# Fitting a minibinder to a CGNR zinc finger protein

The target is a CGNR zinc finger domain-containing protein from Actinomycetes: MTLESDPITSQRTLNSYVANWADLALRLVNELATGWARGRPHPPPTDAAAILRVIRPAQTLAHGVHIAPLTEDDALDLAATVTRLRAAIDACVDGEVQDAAEILNEVMAANHAVPNLHRHPGMPFIFAFHTGDHTGAQARAADMAASLALVIGSGREARLRRCEAARCDRVFYDTTRNASRRFCDLQCQNRAKASAHRARRASTLTDRAE

The starting design is a 68-residue minibinder: MENFKLKYKNVERDKDGKIKDILYLYKDPDTGDYLVIFISFEDGIIQILIVEKTKNGLYLKMYEYKLK

The two are predicted to dock like this:
């Protein structure tokens, strides 16, 4: 059931908009607002240059959309936004969907999110929630917050998940058919299997200590 | 009542000149609400995005339907 003969065409739907910007939001949350990752401490960077070094490689998604370049001041603003996006995702995972929506509404309002069409000469129009007047931080914040709000607004909030492995707070969007994904990656899945095996062995020893 | 006025329309065509998709972007000038209608003949879907301004922020809702 193989799929795309032209993934660029499929990426222009409203689903593609949401998927692209929600993916960026989750990647930035994992880099900038996640203190435990894959069983290890993950202290987020706090200076602007370090934050930019994290953000720039994660950004593969501004294809055909006009977005102002990031400055060091933008990096600090965007890192603060990503902390708020983390709070919204955590609220959503914890079943507090209204709290998540309120945080996302605050981020959208603060960044002047508005539906818009962008066009470069000779290119198709691209849908976004920012204009040419947005700073690099504002544009990215607006679209990331809008995309997460659309995950909720399309009834897909249960697919926003936090990794279930010990000492991992990474977040992901579950694309599996039955919404059954529990771990952010294979490493955490393997760590959880090893932990469950140790727990069964300990339980067996306790049962025999009559 | 809603008073949506068309702000943008975009029609994309394939290499044979057949319509591939259409996007309508409407705005209600009184409320500031938006309505986006996206029709993909290639994917066989219609998507409707509602953007409403409330006193507590924006409310975003998206619906998807199959074309026949």
């Amino acid at each position: 059931m193989t799929l795309e003969s032209d993934p660029i065409t499929s990426q222009r739907t409203l689903n593609s908009y949401v998927a692209n910007w929600a993916d960026l939001a989750l990647r930035l949350v994992n880099e900038l607002a996640t203190g435990w990752a894959r069983g290890r401490p993950h202290p987020p960077p706090t200076d602007a240059a370090a934050i930019l070094r994290v953000i720039r490689p994660a950004q593969t998604l501004a294809h055909g959309v006009h977005i102002a370049p990031l400055t060091e001041d933008d990096a600090l603003d965007l890192a603060a936004t990503v902390t708020r996006l983390r709070a919204a995702i955590d609220a959503c995972v914890d079943g507090e969907v209204q709290d998540a929506a309120e945080i996302l509404n605050e981020v959208m309002a603060a960044n002047h999110a508005v539906p818009n069409l962008h066009r470069h000469p000779g290119m198709p129009f691209i849908f976004a929630f920012h204009t040419g007047d947005h700073t690099g931080a504002q544009a990215r914040a607006a679209d990331m917050a809008a995309s997460l709000a659309l995950v909720i607004g399309s009834g897909r909030e249960a697919r926003l998940r936090r990794c279930e492995a010990a000492r991992c707070d990474r977040v992901f969007y579950d694309t599996t058919r039955n919404a059954s994904r529990r771990f952010c990656d294979l490493q955490c899945q393997n760590r959880a299997k090893a932990s469950a095996h140790r727990a069964r062995r300990a339980s067996t020893l306790t049962d025999r200590a009559e | 009542m809603e008073n949506f006025k068309l702000k943008y329309k975009n029609v994309e065509r394939d290499k044979d000149g057949k319509i591939k998709d259409i996007l309508y972007l409407y705005k209600d000038p009184d409320t500031g609400d938006y309505l986006v209608i996206f029709i993909s003949f290639e994917d066989g879907i219609i998507q409707i995005l509602i953007v409403e301004k409330t006193k507590n922020g924006l409310y975003l809702k998206m619906y998807e339907y199959k074309l026949k």

The site combines a loop near the target's N-terminus (Ile8 to Thr13), a loop-and-strand stretch including Pro115, Leu117, Phe127 and Phe129, and helical residues such as Leu14, Met108 and Leu150. The binder meets it with five strands.

Every structure here is modeled, and every outcome is a prediction rather than a measurement. Each variant is compared with the parent sequence, the best design up to that point.

## 1. What does phenylalanine do in place of Val51?

The binder's Val51, on strand 4, rests against the target's Pro115 and Phe129. With this mutation, predicted binding is far weaker. No reliable pose emerges, perhaps because the ring overfills a space suited to valine.

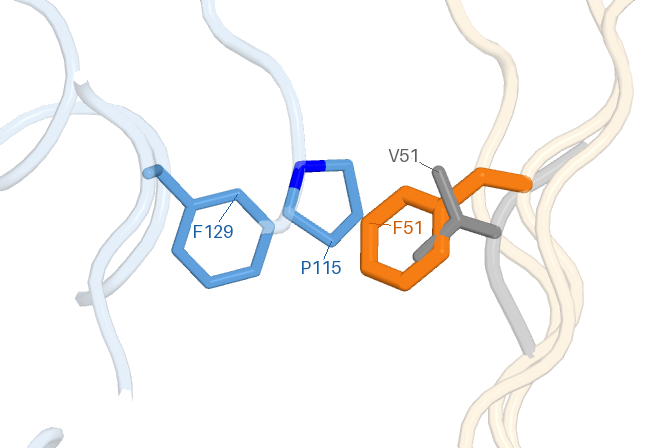
Phenylalanine in place of Val51 near target Pro115 and Phe129, with the old side chain gray, the new one orange and target residues blue. The close-ups each come from a single predicted structure, whose polar contacts are dashed; the discussion ignores those that don't recur across predictions.

## 2. How about leucine in place of Lys20 and proline in place of Met62?

Lys20 sits near the target's Arg12, another positive charge, while Met62 touches the target's Leu14. The variant ranks higher, and both mutations carry forward.

Leu20 makes no lasting contact, and Pro62 lies against target Leu150, Gly153 and Ser154. Relief of charge repulsion and a closer fit to that helix could each help, but their shares cannot be separated.

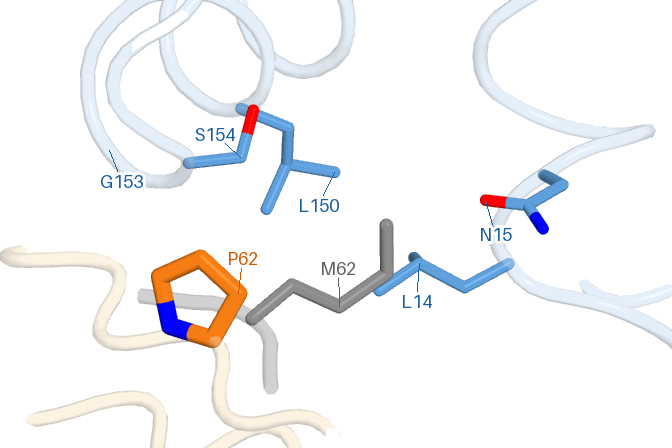
Proline in place of Met62, with target Leu14, Asn15, Leu150, Gly153 and Ser154.

## 3. What follows from tyrosine in place of Glu12 and isoleucine in place of Phe38?

Glu12 leans on the target's Arg12, and Phe38 spans its Arg12, Thr13, Leu14 and Phe127. This pair scores far below the parent sequence.

Tyr12 only grazes target Ser16, and Ile38 trades the ring's broad packing for target Asn15. Losing either the acid or the ring could be responsible.

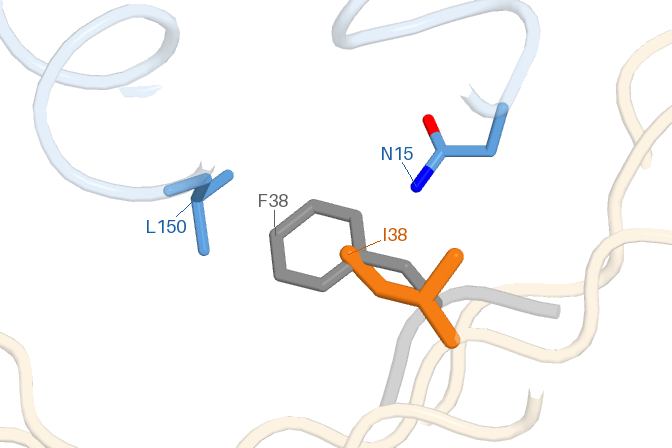
Isoleucine in place of Phe38 near target Asn15 and Leu150, with the old binder overlaid on the new pose.

## 4. And tyrosine in place of Glu12 with isoleucine in place of Leu25?

Glu12 again starts beside target Arg12, while Leu25, on strand 2, touches target Pro115 and Asn116. The predicted effect is strongly negative, and the model finds no dependable pose. Tyrosine is common to this variant and the previous one, which makes it a suspect without clearing isoleucine.

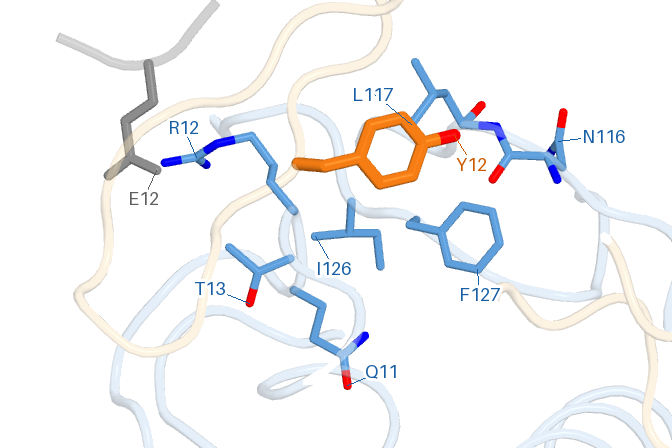
Tyrosine in place of Glu12, overlaid on the earlier pose near target Gln11, Arg12 and Thr13.

## 5. What happens with leucine in place of Tyr34?

Tyr34, on strand 3, covers the target's Val114 and Pro115. The variant is expected to be a much weaker binder. Its placement is uncertain, but aromatic rings often stack well on proline, and leucine probably cannot supply that flat face.

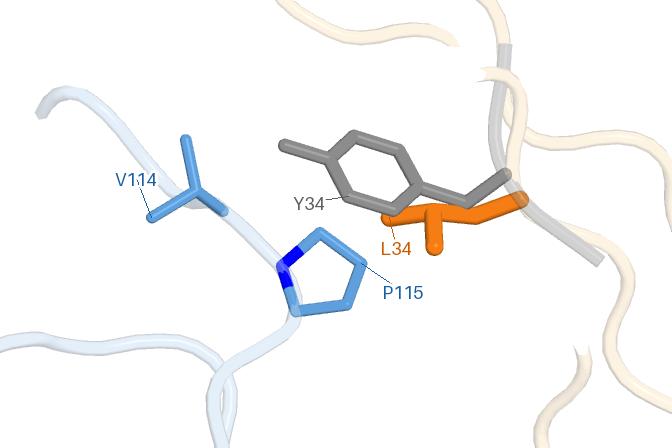
Leucine in place of Tyr34, with target Val114 and Pro115.

## 6. What about serine in place of Leu25 and valine in place of Tyr34?

Together, Leu25 and Tyr34 cover the target from Val114 to Asn116. The variant ranks far lower, with no trustworthy pose. Both side chains shrink, likely leaving target Pro115 poorly covered. Since losing the ring alone was already costly, serine's share is unknown.

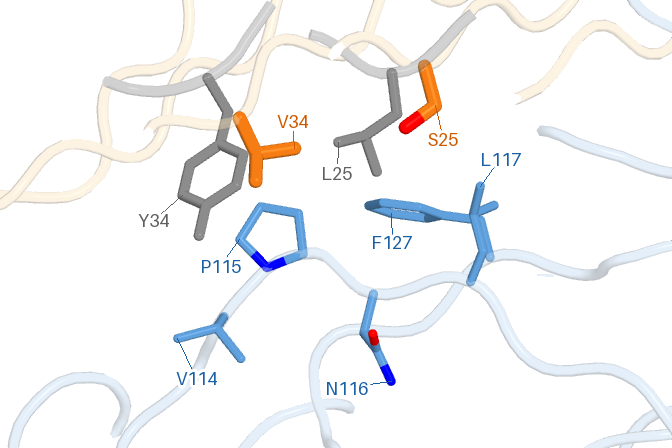
Serine in place of Leu25 and valine in place of Tyr34, near target Val114, Pro115 and Asn116.

## 7. How does isoleucine fare in place of Pro62?

Pro62, on strand 5, contacts the target's Leu150, Gly153 and Ser154. Predicted binding is weaker with isoleucine.

Ile62 keeps Ser154 and reaches target Leu14, as methionine did, but leaves Leu150 and Gly153. Proline's compact ring seems better suited to the shallow surface around a helical glycine.

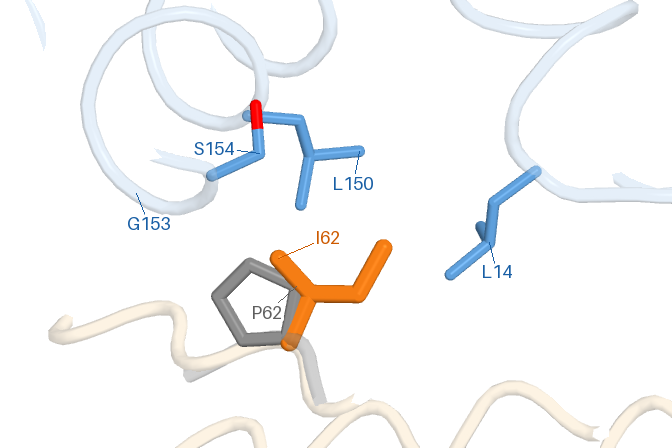
Isoleucine in place of Pro62, with target Leu14, Leu150, Gly153 and Ser154.

## 8. What does glutamine do in place of Tyr8?

The binder's Tyr8, on strand 1, lies against the target's Leu117. The predicted effect is positive, and Gln8 joins the parent sequence.

Glutamine keeps that packing and adds a hydrogen bond to Leu117's backbone. Its flexible amide probably satisfies a backbone group that tyrosine did not engage. Binder Leu58 also regains contact with target Met108.

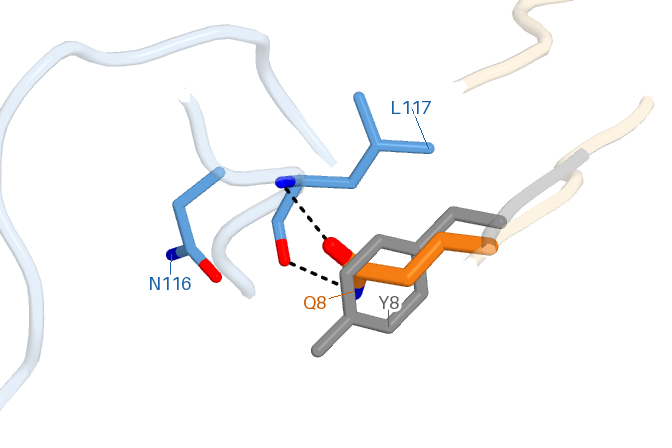
Glutamine in place of Tyr8, with target Asn116 and Leu117.

## 9. What comes of phenylalanine in place of Leu49?

Leu49, on strand 4, nestles among the target's Leu14, Phe127 and Phe129. This variant scores far below the parent sequence and has no convincing pose. The surroundings are hydrophobic, so the likely trouble is the ring's size and shape.

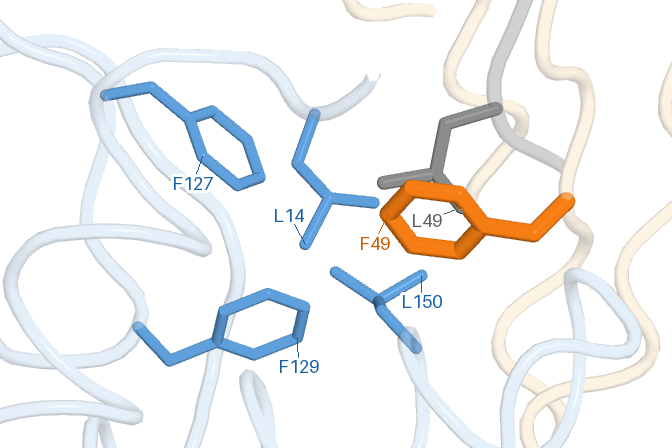
Phenylalanine in place of Leu49, with target Leu14, Phe127, Phe129 and Leu150.

## 10. And phenylalanine in place of Leu60?

Leu60, on strand 5, meets the target's Met108, Phe129, Ala146 and Leu150. The variant is expected to be a stronger binder and becomes the parent sequence.

Phe60 retains all four partners and adds target Ala149. The small alanines plausibly leave room that a ring fills better. Elsewhere, binder Glu42 gains a hydrogen bond to target Thr9, and target Leu150 exchanges binder Pro62 for Leu49.

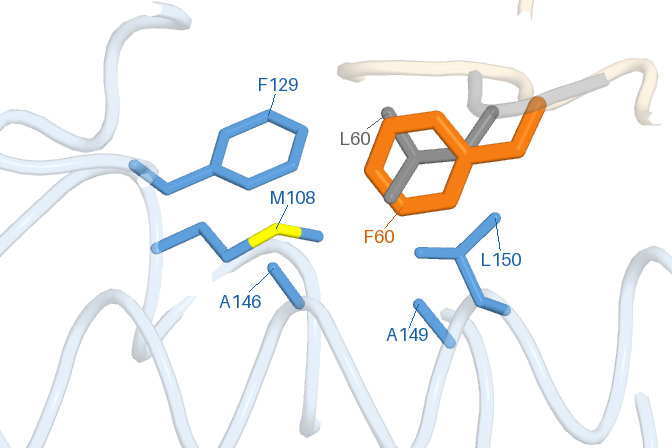
Phenylalanine in place of Leu60, with target Met108, Phe129, Ala146, Ala149 and Leu150.

## 11. What happens with valine in place of Glu12?

The binder's Glu12 now forms a salt bridge with the target's Arg12. With valine, the design ranks much lower.

Val12 hardly reaches the arginine, which also loses a hydrogen bond from binder Asn10 and packing from binder Asp21. The acid may organize this polar cluster, a reading that fits both tyrosine variants too.

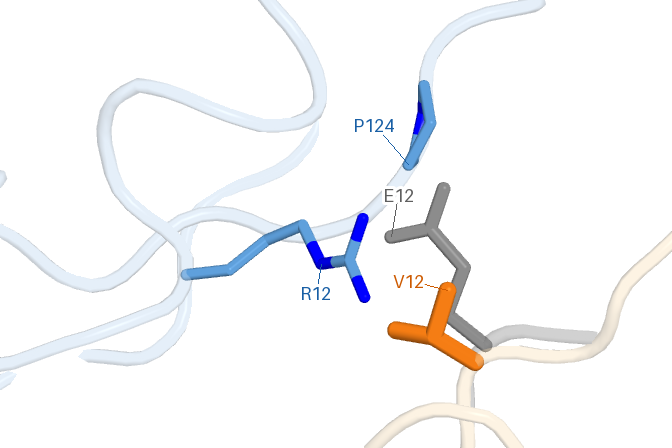
Valine in place of Glu12, with target Arg12 and Pro124.

## 12. How about tryptophan in place of Phe38 and alanine in place of Ile45?

Phe38 touches the target's Thr13, Leu14 and Phe127, while Ile45 only brushes its Ile8 and Thr13. Predicted binding is much weaker.

Trp38 keeps those partners and adds packing and a hydrogen bond to target Arg12's backbone, while Ala45 has no stable contact. However, hydrogen bonds from binder Asn10 to Arg12 and from binder Glu42 to target Thr9 disappear. Tryptophan may crowd the loop, or alanine may undersupport it.

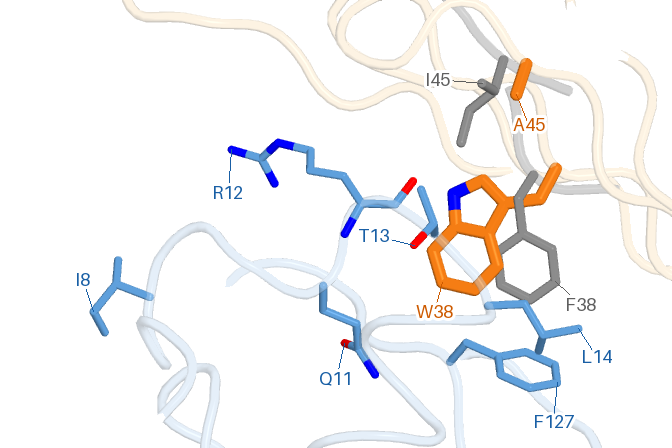
Tryptophan in place of Phe38 and alanine in place of Ile45, near target Ile8, Arg12, Thr13, Leu14 and Phe127.

## 13. What does tyrosine do in place of Lys9?

The binder's Lys9 only skims the target's Leu117. The predicted effect is large and negative.

Tyr9 is just as marginal, but the pose shifts, separating binder Asp21, Glu42 and Leu49 from target Arg12, Thr9 and Phe127, respectively. The local contacts do not explain why.

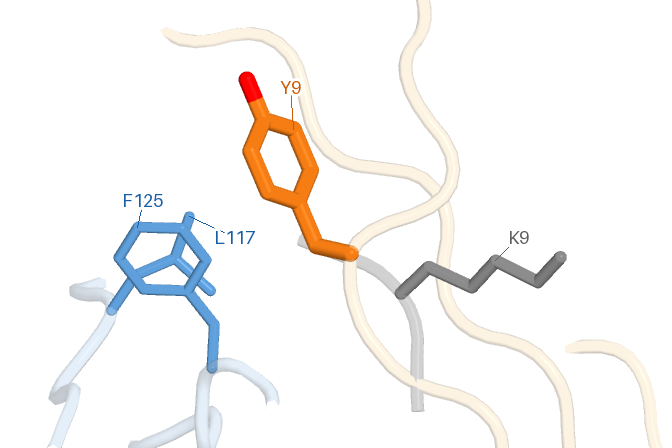
Tyrosine in place of Lys9 near target Leu117 and Phe125, with the old binder overlaid on the new pose.

## 14. What follows from lysine in place of Leu23?

Leu23, on strand 2, bridges the target's Arg12 and Leu117. The variant scores below the parent sequence.

Lys23 keeps Leu117 but loses Arg12, which also gives up its hydrogen bond with binder Asn10. A positive charge is probably unwelcome so near the arginine.

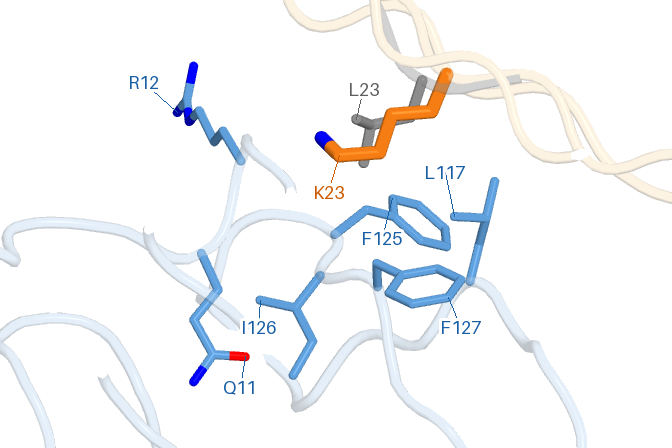
Lysine in place of Leu23, with target Arg12, Leu117, Phe125 and Phe127.

## 15. What about phenylalanine in place of Asp43 and glutamine in place of Glu64?

Asp43, in a binder loop, touches target Ile8 and hydrogen-bonds to the backbones of Thr9 and Ser10 and to Thr9's side chain. Glu64 is only just in reach of target Asn15. This pair is expected to bind far more weakly.

Phe43 lies against target Ser10 and Thr13 without those bonds, while Gln64 remains peripheral. Losing aspartate's bonds is the likelier cause, though neither mutation is tested alone.

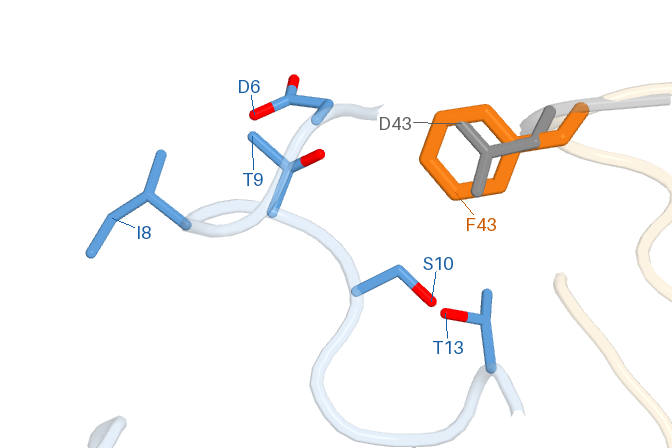
Phenylalanine in place of Asp43, with target Ile8, Thr9, Ser10 and Thr13.

## 16. How does glutamine fare in place of Leu49?

Leu49 now contacts the target's Leu14, Phe127 and Leu150. The variant ranks far lower, and no credible pose is found. Burying a polar amide here is probably costly. Taken with phenylalanine's result, the position appears to need both a nonpolar side chain and a modest size.

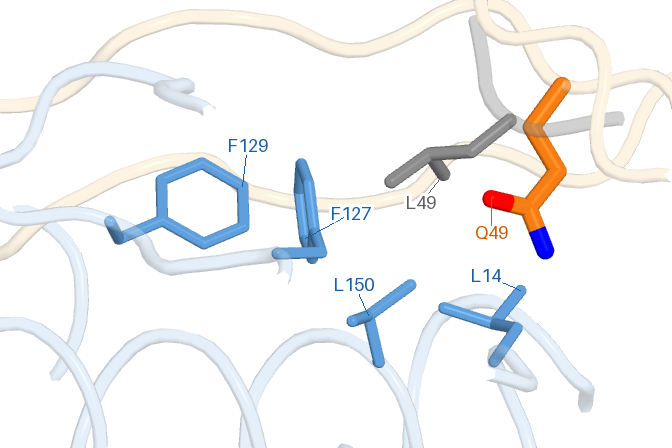
Glutamine in place of Leu49, overlaid on the earlier pose with target Leu14, Phe127, Phe129 and Leu150.

## What this target wants from a binder

The best design is variant 10, carrying Gln8, Leu20, Phe60 and Pro62: MENFKLKQKNVERDKDGKILDILYLYKDPDTGDYLVIFISFEDGIIQILIVEKTKNGLYFKPYEYKLK

It ranks far above the starting design, and its interface is modeled with confidence.

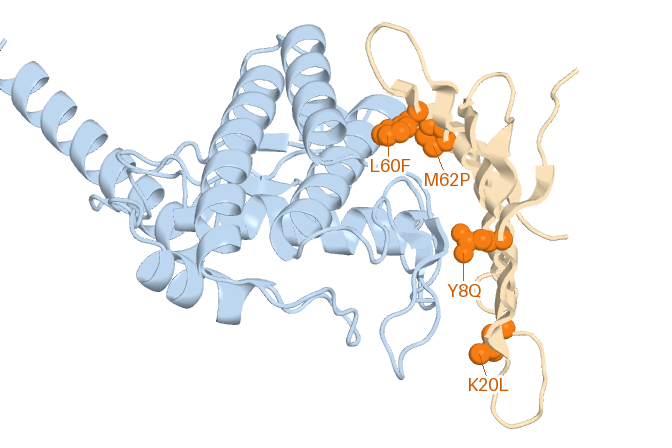
The final complex, with the target pale blue, the binder pale orange and the mutated side chains as orange spheres.

The predictions favor a hydrophobic center matched in size. Binder Leu49 and Val51 stay aliphatic against the target's Phe127 and Phe129, while position 60 takes a ring beside target Ala146 and Ala149. Aromatic Tyr34 covers target Pro115, and compact Pro62 suits target Gly153. Leu25 and Phe38 also look worth keeping, though they were only changed in pairs.

At the edges, the predictions favor specific polar partners: binder Gln8 for the backbone of target Leu117, Glu12 for target Arg12, and probably Asp43 for the loop at target Thr9 and Ser10.

They argue against positive charge near target Arg12, rings at binder positions 49 or 51, a polar amide at 49, and tyrosine at 9, where even a peripheral mutation moves the modeled pose.